# Substitutions in a nanobody against a GntR family regulator

The target is a GntR family transcriptional regulator from Alkalicoccobacillus gibsonii.

Target sequence: MVKYQHIAETIEMKITKNEPYYKGKLPVVETLMATYEVSKSTIIKSLAILEEKGLIYQVRGSGIYVRKPKRQSGYLKYPQYVLNEVNSDTDRVLETVKLTIQKPNRETAHLLELSDTDEIYYLERIHSIDGEVICIEKSFYNKKHVTYLNHEITTGSIIDYIKKAYGYQSIHFETYLNVDVLSNLEAKILGLNEKDPKITFNVMYYLPNYNPLGLTNLTYHYKRSTFHFQTTSG

Starting nanobody, numbered sequentially like the target: EVQLVESGGGLVQPGGSLRLSCVGSGRTFSSYPVGWYRQAPGQEPEFLARIISERIIIYADSVKGRFTISRDLAKSTVYLQMDYLKPEDTAVYYCNAISLYRNTEAWGQGTQVTVSS

Predicted starting complex, target first:
């Protein structure tokens, strides 16, 4: 792992956990150099990564600052709730309803570029916050790339597991957002009525060489569907 | 396929308690979301409670605080504990298991609960 990428991830974790000195104004570059025992150029590269992710901003002559959402609550952070990238700072309870190895259906085989001899892991999880169901998850992972998955692993981020277990530094995402209506069974699980609105995310996962890794369909409770994004045009 | 059998219904006085059981057949019953519904004659079925896991349970507002759903994995059984029963609780009670994967649901044949003074 390149040092500046590791330092960026460490600082991101501290920001996410709201640790002292990472709540608002970050330490100056000189302090960060001393803390992580690295050169100025390494710190500058780390900060550039954080700024590109929309986590910080820098003000010439003033310092380095954490970007705070204007709304203090009532929203879901996009990476945690859609990309399943970061496990920290979530109140979410994940309950695995089904984990099985099976042959893909026609649509899944097409999307993941699978043959009739290939297998997938099918994973179904229900997400809740404060005892209320917020999301139905259906995930499909190509077993040629995800050779092992068990129930204990499904209590957390599957993408983080895949990166660690198989040594990938990055996973590519492609996300489609749709608005639709709930089926009868979806409504029963979410505690809503058939034909009530739903927000769905269809997330495709690709390996660094852009081979399909898997896909996830997320169906969110419409009353809990405010999603927060932060980006930079630069 | 999952088959469900309810039991534990009967006659009870107002203010009393009753525990219904839903026994599932099939090796995967313990992983299914299981719910309870009731239906009085001439009425639409009413959702009461659903257990997805020991950590994820949904209650209808009409029974929250009085009814408790639970699951015994070893016995492949889901329970509905009903306390402080009222005449309005008189109905046939059904359990229901859902498979989102198969887009199917299974129902039991029901058990009668009668609350009368």

All structures and outcomes here are computed predictions, and none has been measured in the lab.

## Glutamine in place of Ile58

The first mutant changes Ile58, in the nanobody's CDR2, which rests against the target's Val133. The modelled interface improves. Gln58 trades that contact for a hydrogen bond to the backbone of target Ile189, while the binder's Pro33 loses touch with target Val97. The amide probably helps by satisfying an exposed backbone group, which isoleucine cannot do. This mutant becomes the parent sequence.

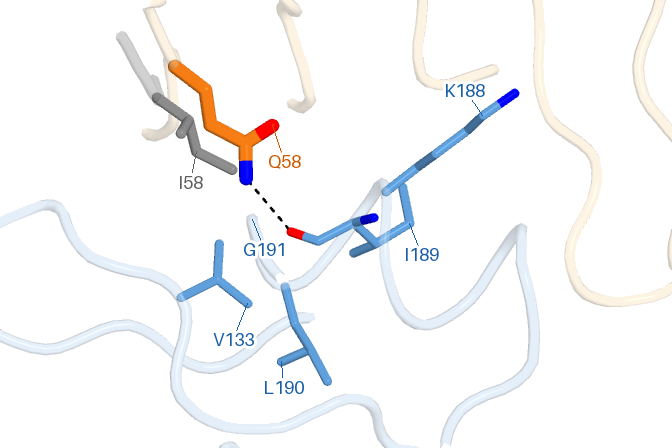
Glutamine in place of Ile58 near target Val133 and Ile189, with the old side chain in gray, the new one in orange and target residues in blue. Each close-up shows one of several predicted models, with close polar atoms joined by dashes; the description keeps to bonds found in a majority of the models.

## Glutamate in place of Ile56

Also in CDR2, Ile56 lies across the target's strand residues Glu95, Ile126 and Ser128. With glutamate here, the mutant ranks far worse. No reliable binding pose emerges, plausibly because the substitution puts a negative charge beside Glu95 and against the oily Ile126. The parent keeps isoleucine.

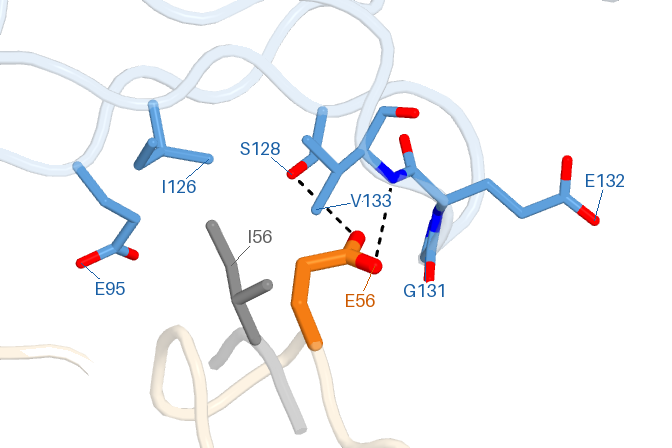
Glutamate in place of Ile56, with target Glu95, Ile126 and Ser128.

## Proline in place of Leu100

Leu100, in CDR3, nestles among the target's Glu124, Ile136, Leu185 and Ile189, and its backbone hydrogen-bonds to target Lys138. Proline is predicted to diminish binding sharply, and it is dropped. The complex can no longer be modelled with confidence. Proline's ring restricts the backbone and has less reach than leucine, so it may both distort the loop and leave this largely hydrophobic patch uncovered.

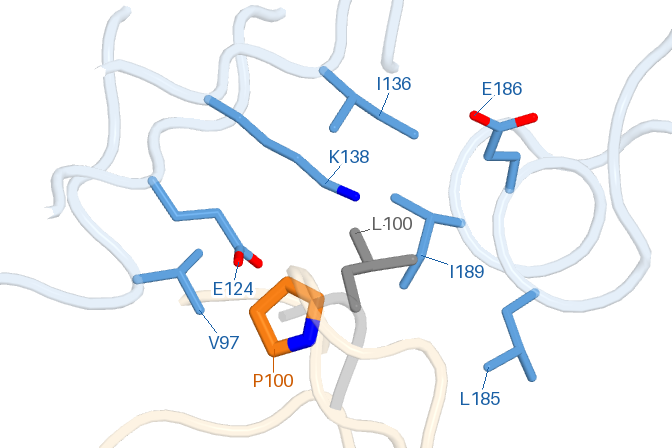
Proline in place of Leu100, overlaid on the parent's pose, with target Ile136, Lys138, Leu185 and Ile189.

## Isoleucine in place of Tyr101

Next along CDR3, Tyr101 leans on the target's Tyr122 and Gln102 and hydrogen-bonds to the latter. The modelled interface deteriorates with isoleucine, so tyrosine stays. Ile101 still meets Tyr122 and reaches target Phe140, but it loses Gln102. The added hydrophobic contact apparently does not make up for the missing polar one.

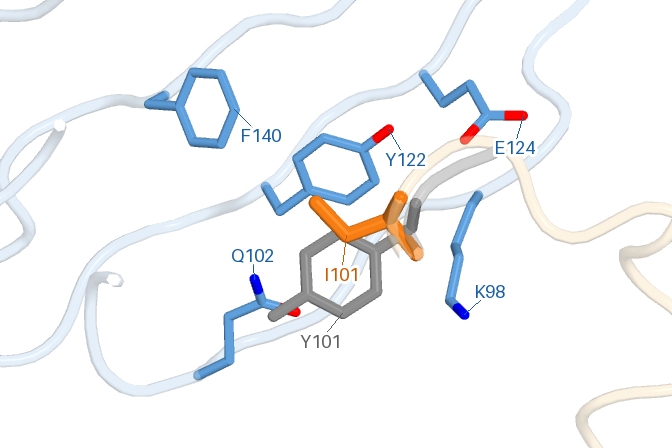
Isoleucine in place of Tyr101, with target Gln102, Tyr122 and Phe140.

## Lysine in place of Tyr101

The same tyrosine, with its contacts to target Gln102 and Tyr122, now gives way to lysine. This mutant ranks far worse and is set aside. Lys101 keeps the Gln102 hydrogen bond, touches target Tyr122 and Lys98, and bonds through its backbone to target Glu124. However, the neighbouring Leu100 comes away from target Ile136, Leu185 and Ile189. A positive charge beside Lys98 may be pushing the loop off its hydrophobic seat.

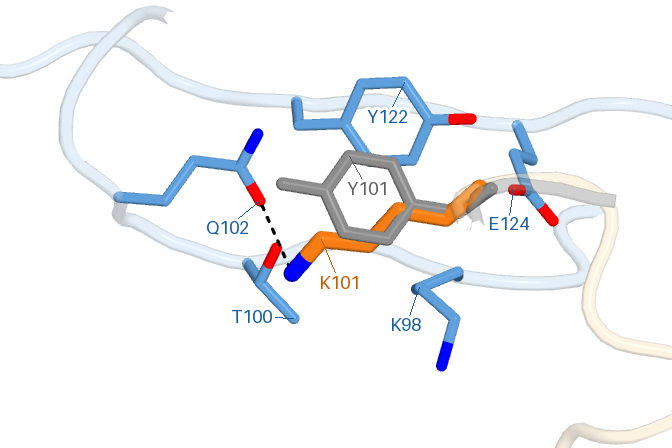
Lysine in place of Tyr101, with target Lys98, Gln102, Tyr122 and Glu124.

## Alanine in place of Ile56, lysine in place of Leu100

This pair alters the binder's contacts with target Glu95, Ile126 and Ser128 (Ile56) and with the patch around Leu185 and Ile189 (Leu100). Predicted binding falls steeply, and neither substitution is kept. There is no dependable pose to inspect. Alanine covers little surface, and lysine would bring charge into a greasy site near target Lys138, but their effects cannot be separated.

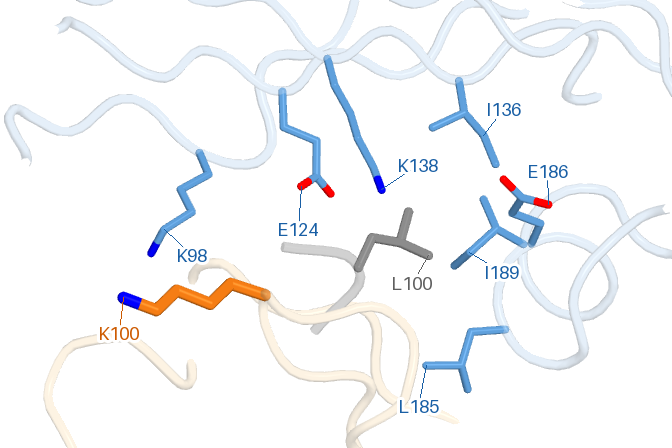
Lysine in place of Leu100, overlaid on the parent's pose, with target Ile136, Lys138, Leu185 and Ile189.

## Substitutions at Ser31, Ile52, Ile98 and Leu100

This mutant has phenylalanine in place of both Ser31 and Ile98, methionine in place of Ile52, and alanine in place of Leu100. In the parent, Ser31 of CDR1 grazes target Val97, and Ile52 of CDR2 touches target Ile126. In CDR3, Ile98 sits on the target's helical residues Leu185, Lys188 and Ile189, which partly overlap with Leu100's patch.

The modelled interface deteriorates badly, leaving the parent unchanged. No convincing pose is found. Enlarging Ile98 while shrinking Leu100 could spoil the fit against the helix, though any of these substitutions might contribute.

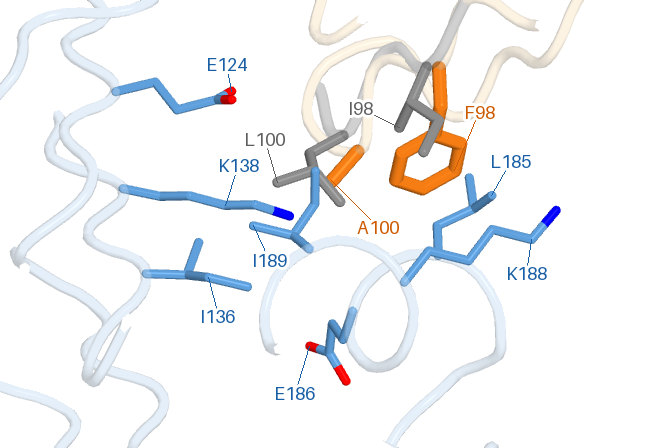
Alanine in place of Leu100 and phenylalanine in place of Ile98, overlaid on the parent's pose, with target Leu185, Lys188 and Ile189.

## Aspartate in place of Thr28, threonine in place of Ile56

Thr28, in CDR1, has no lasting contact with the target, whereas Ile56 covers target Glu95, Ile126 and Ser128. Together, the substitutions are predicted to boost binding, and both enter the parent sequence.

Asp28 forms a salt bridge with target Lys98, and Thr56 touches and hydrogen-bonds to target Ser128. Elsewhere, the binder's Ser31 settles against Val97 and its Tyr101 backbone bonds to Glu124, while Arg55 stops packing against Glu95 and Leu100 loses its bond to Lys138. Either new polar interaction could explain the gain. Threonine may suit position 56 because it keeps isoleucine's branched shape and adds an uncharged hydroxyl.

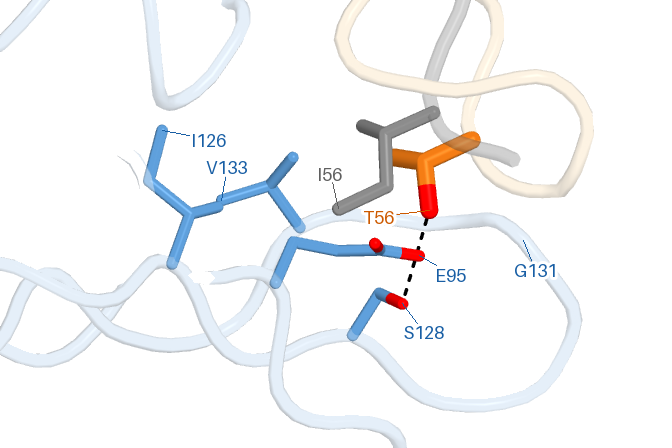
Threonine in place of Ile56, with target Glu95, Ile126 and Ser128.

## Substitutions at Thr56, Gln58, Arg102 and Asn103

Here isoleucine returns in place of Thr56, with arginine in place of Gln58, leucine in place of Arg102 and aspartate in place of Asn103. Thr56 bonds to target Ser128, and Gln58 to the backbone of target Ile189. In CDR3, Arg102 has no steady partner and Asn103 only brushes target Leu185.

The mutant ranks about level with the parent, which is retained. Ile56 recovers its earlier contacts, and Arg58 bonds to the backbone of target Lys188 and touches Gly191. Leu102 and Asp103 remain peripheral. Arginine may simply be doing glutamine's job, although offsetting effects are possible.

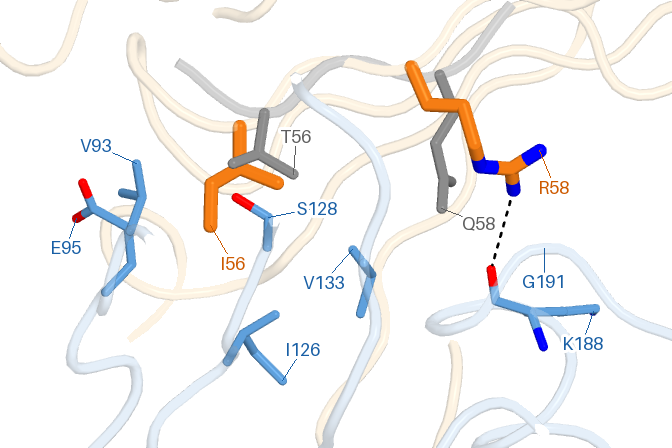
Isoleucine in place of Thr56 and arginine in place of Gln58, with target Glu95, Ile126, Ser128, Lys188 and Gly191.

## Valine in place of Thr104

Thr104, in CDR3, only skims the target's Leu185. Valine leaves predicted binding essentially unchanged and is not adopted. It makes the same glancing contact, which suggests that swapping a hydroxyl for a methyl matters little at this edge.

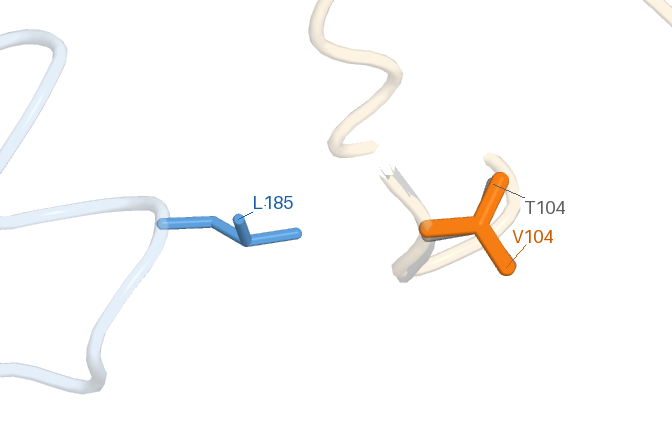
Valine in place of Thr104, with target Leu185.

## Substitutions at Ile52, Thr56, Gln58 and Tyr101

This mutant combines threonine in place of Ile52, isoleucine in place of Thr56, arginine in place of Gln58 and aspartate in place of Tyr101. The old CDR2 residues contact target Ile126, Ser128 and Ile189, respectively. Tyr101 engages target Lys98, Gln102, Tyr122 and Glu124.

It ranks far worse and is discarded. Without a trustworthy pose, the cause is uncertain. Ile56 and Arg58 were tolerated together earlier, so suspicion falls on Thr52, Asp101 or the combination.

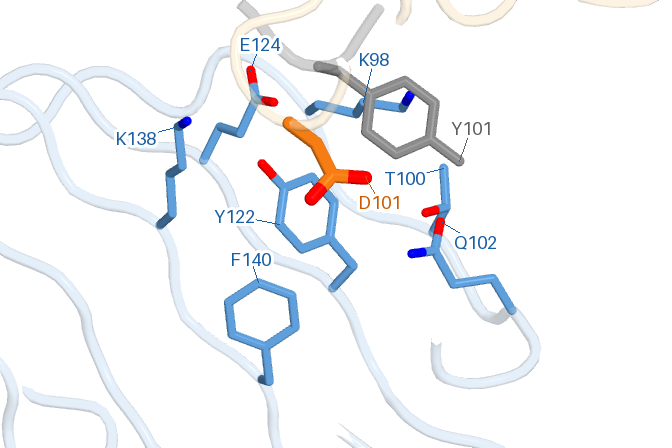
Aspartate in place of Tyr101, with target Lys98, Gln102, Tyr122 and Glu124.

## Proline in place of Arg50

Arg50, at the start of CDR2, lies against target Lys188 and hydrogen-bonds to its backbone. Proline is predicted to diminish binding severely, so arginine remains. The mutant yields no credible pose. Proline cannot supply that hydrogen bond, and it may also disturb the nanobody's own strand.

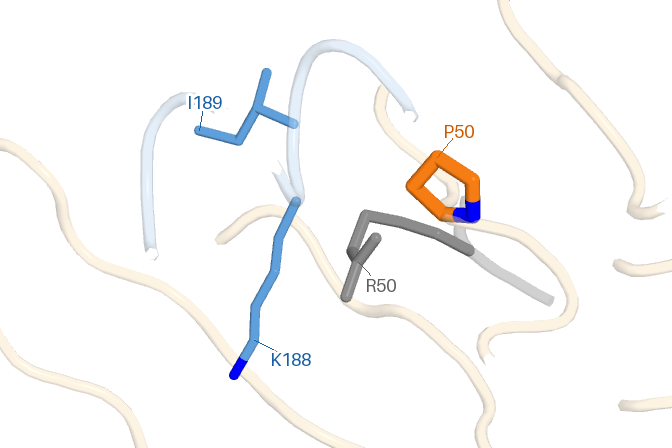
Proline in place of Arg50, with target Lys188 and Ile189.

## Methionine in place of Tyr101

Tyr101 currently touches target Lys98, Gln102 and Tyr122, with hydrogen bonds to Gln102 and, through its backbone, to Glu124. Methionine ranks worse and is not carried forward. It preserves the Lys98, Tyr122 and Glu124 contacts but loses Gln102. The binder's Leu100 regains its bond to Lys138, while Thr56 packs less against Ser128. As with isoleucine, a nonpolar side chain seems to leave Gln102 without a partner.

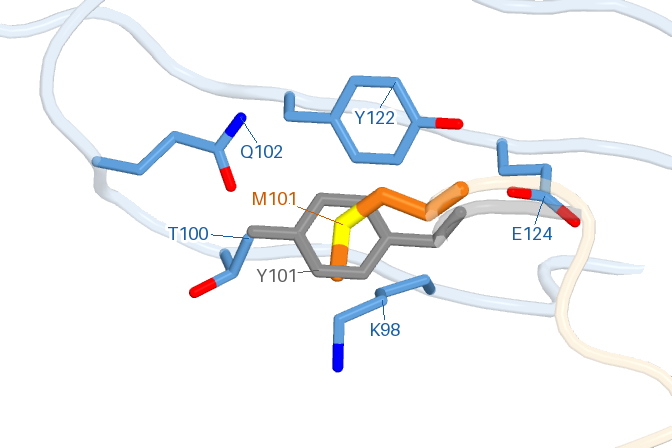
Methionine in place of Tyr101, with target Lys98, Gln102, Tyr122 and Glu124.

## Substitutions at Tyr32, Ser53, Ser99 and Tyr101

This mutant puts methionine in place of Tyr32, threonine in place of Ser53, and aspartate in place of both Ser99 and Tyr101. Tyr32 in CDR1 makes no consistent contact, Ser53 in CDR2 hydrogen-bonds to target Glu95, and Ser99 in CDR3 grazes target Leu185. Tyr101 occupies the site lined by target Lys98, Gln102 and Tyr122.

The modelled interface improves, and all four substitutions join the parent sequence. Asp101 forms a salt bridge with Lys98 while keeping the Gln102 hydrogen bond and the Tyr122 contact. Asp99 lightly touches Lys98 and Leu185, Thr53 preserves the Glu95 bond, and Met32 stays clear of the target. The binder's Ser31 moves from Val97 to Lys98, Thr56 gains Glu95 and Ile126, and Arg55 leaves Val93.

Negative charge near Lys98 is a plausible explanation, though no substitution is isolated. Asp101 also appeared in a mutant that ranked far worse, so its setting matters, and Thr52 now looks the likelier culprit there.

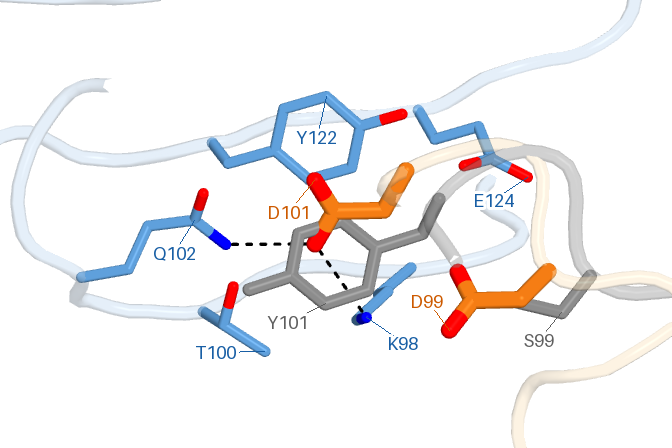
Aspartate in place of Tyr101 and Ser99, with target Lys98, Gln102 and Tyr122.

## Aspartate in place of Ser31 and Asn103

The binder's Ser31 now rests on target Lys98, and Asn103 has only marginal contact with target Leu185. With aspartate at both, predicted binding holds about steady, and the parent stands. The new residues make the same contacts, but Asp28 loses its salt bridge to Lys98. That lysine may already have all the acidic partners it can use.

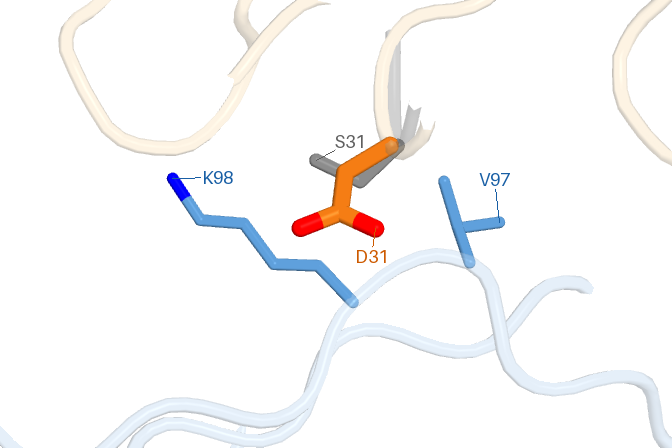
Aspartate in place of Ser31, with target Val97 and Lys98.

## What the predictions favor

The best design carries Asp28, Met32, Thr53, Thr56, Gln58, Asp99 and Asp101. It ranks far better than the starting nanobody, and its interface is modelled with confidence.

Final sequence: EVQLVESGGGLVQPGGSLRLSCVGSGRDFSSMPVGWYRQAPGQEPEFLARIITERTIQYADSVKGRFTISRDLAKSTVYLQMDYLKPEDTAVYYCNAIDLDRNTEAWGQGTQVTVSS

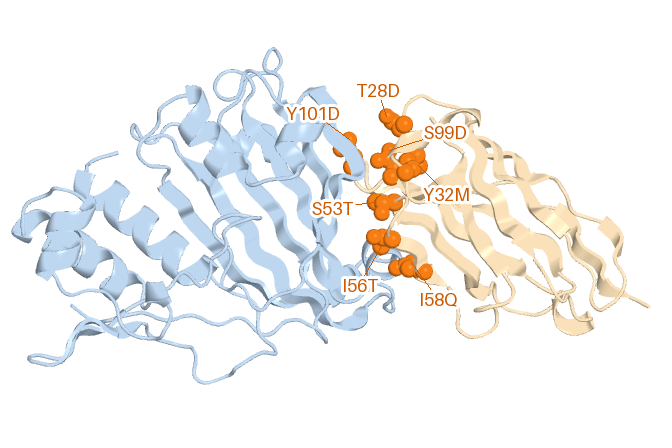
The final complex, with the target in pale blue, the binder in pale orange and side chains that differ from the start as orange spheres.

The predictions favor hydrophobic side chains against the target's Leu185, Ile189 and Ile126, supplied by the binder's Ile98, Leu100 and Ile52. Every mutant that changes one of these ranks far worse, although only proline at 100 was tried alone. Beside that core, the binder's Arg50 and Gln58 hydrogen-bond to the backbone of target Lys188 and Ile189, and its Glu105 pairs with the Lys188 side chain.

Around target Lys98, the models favor acidic residues such as the binder's Asp28 and Asp101, with position 101 also bonding to target Gln102. Further aspartates at 31 and 103 bring no predicted gain. Near target Glu95, they favor uncharged hydrogen-bonding residues such as Thr53 and Thr56, with isoleucine also tolerated at 56.

The substitutions to avoid, by these predictions, are proline at binder positions 50 and 100, glutamate at 56, and lysine, isoleucine or methionine at 101.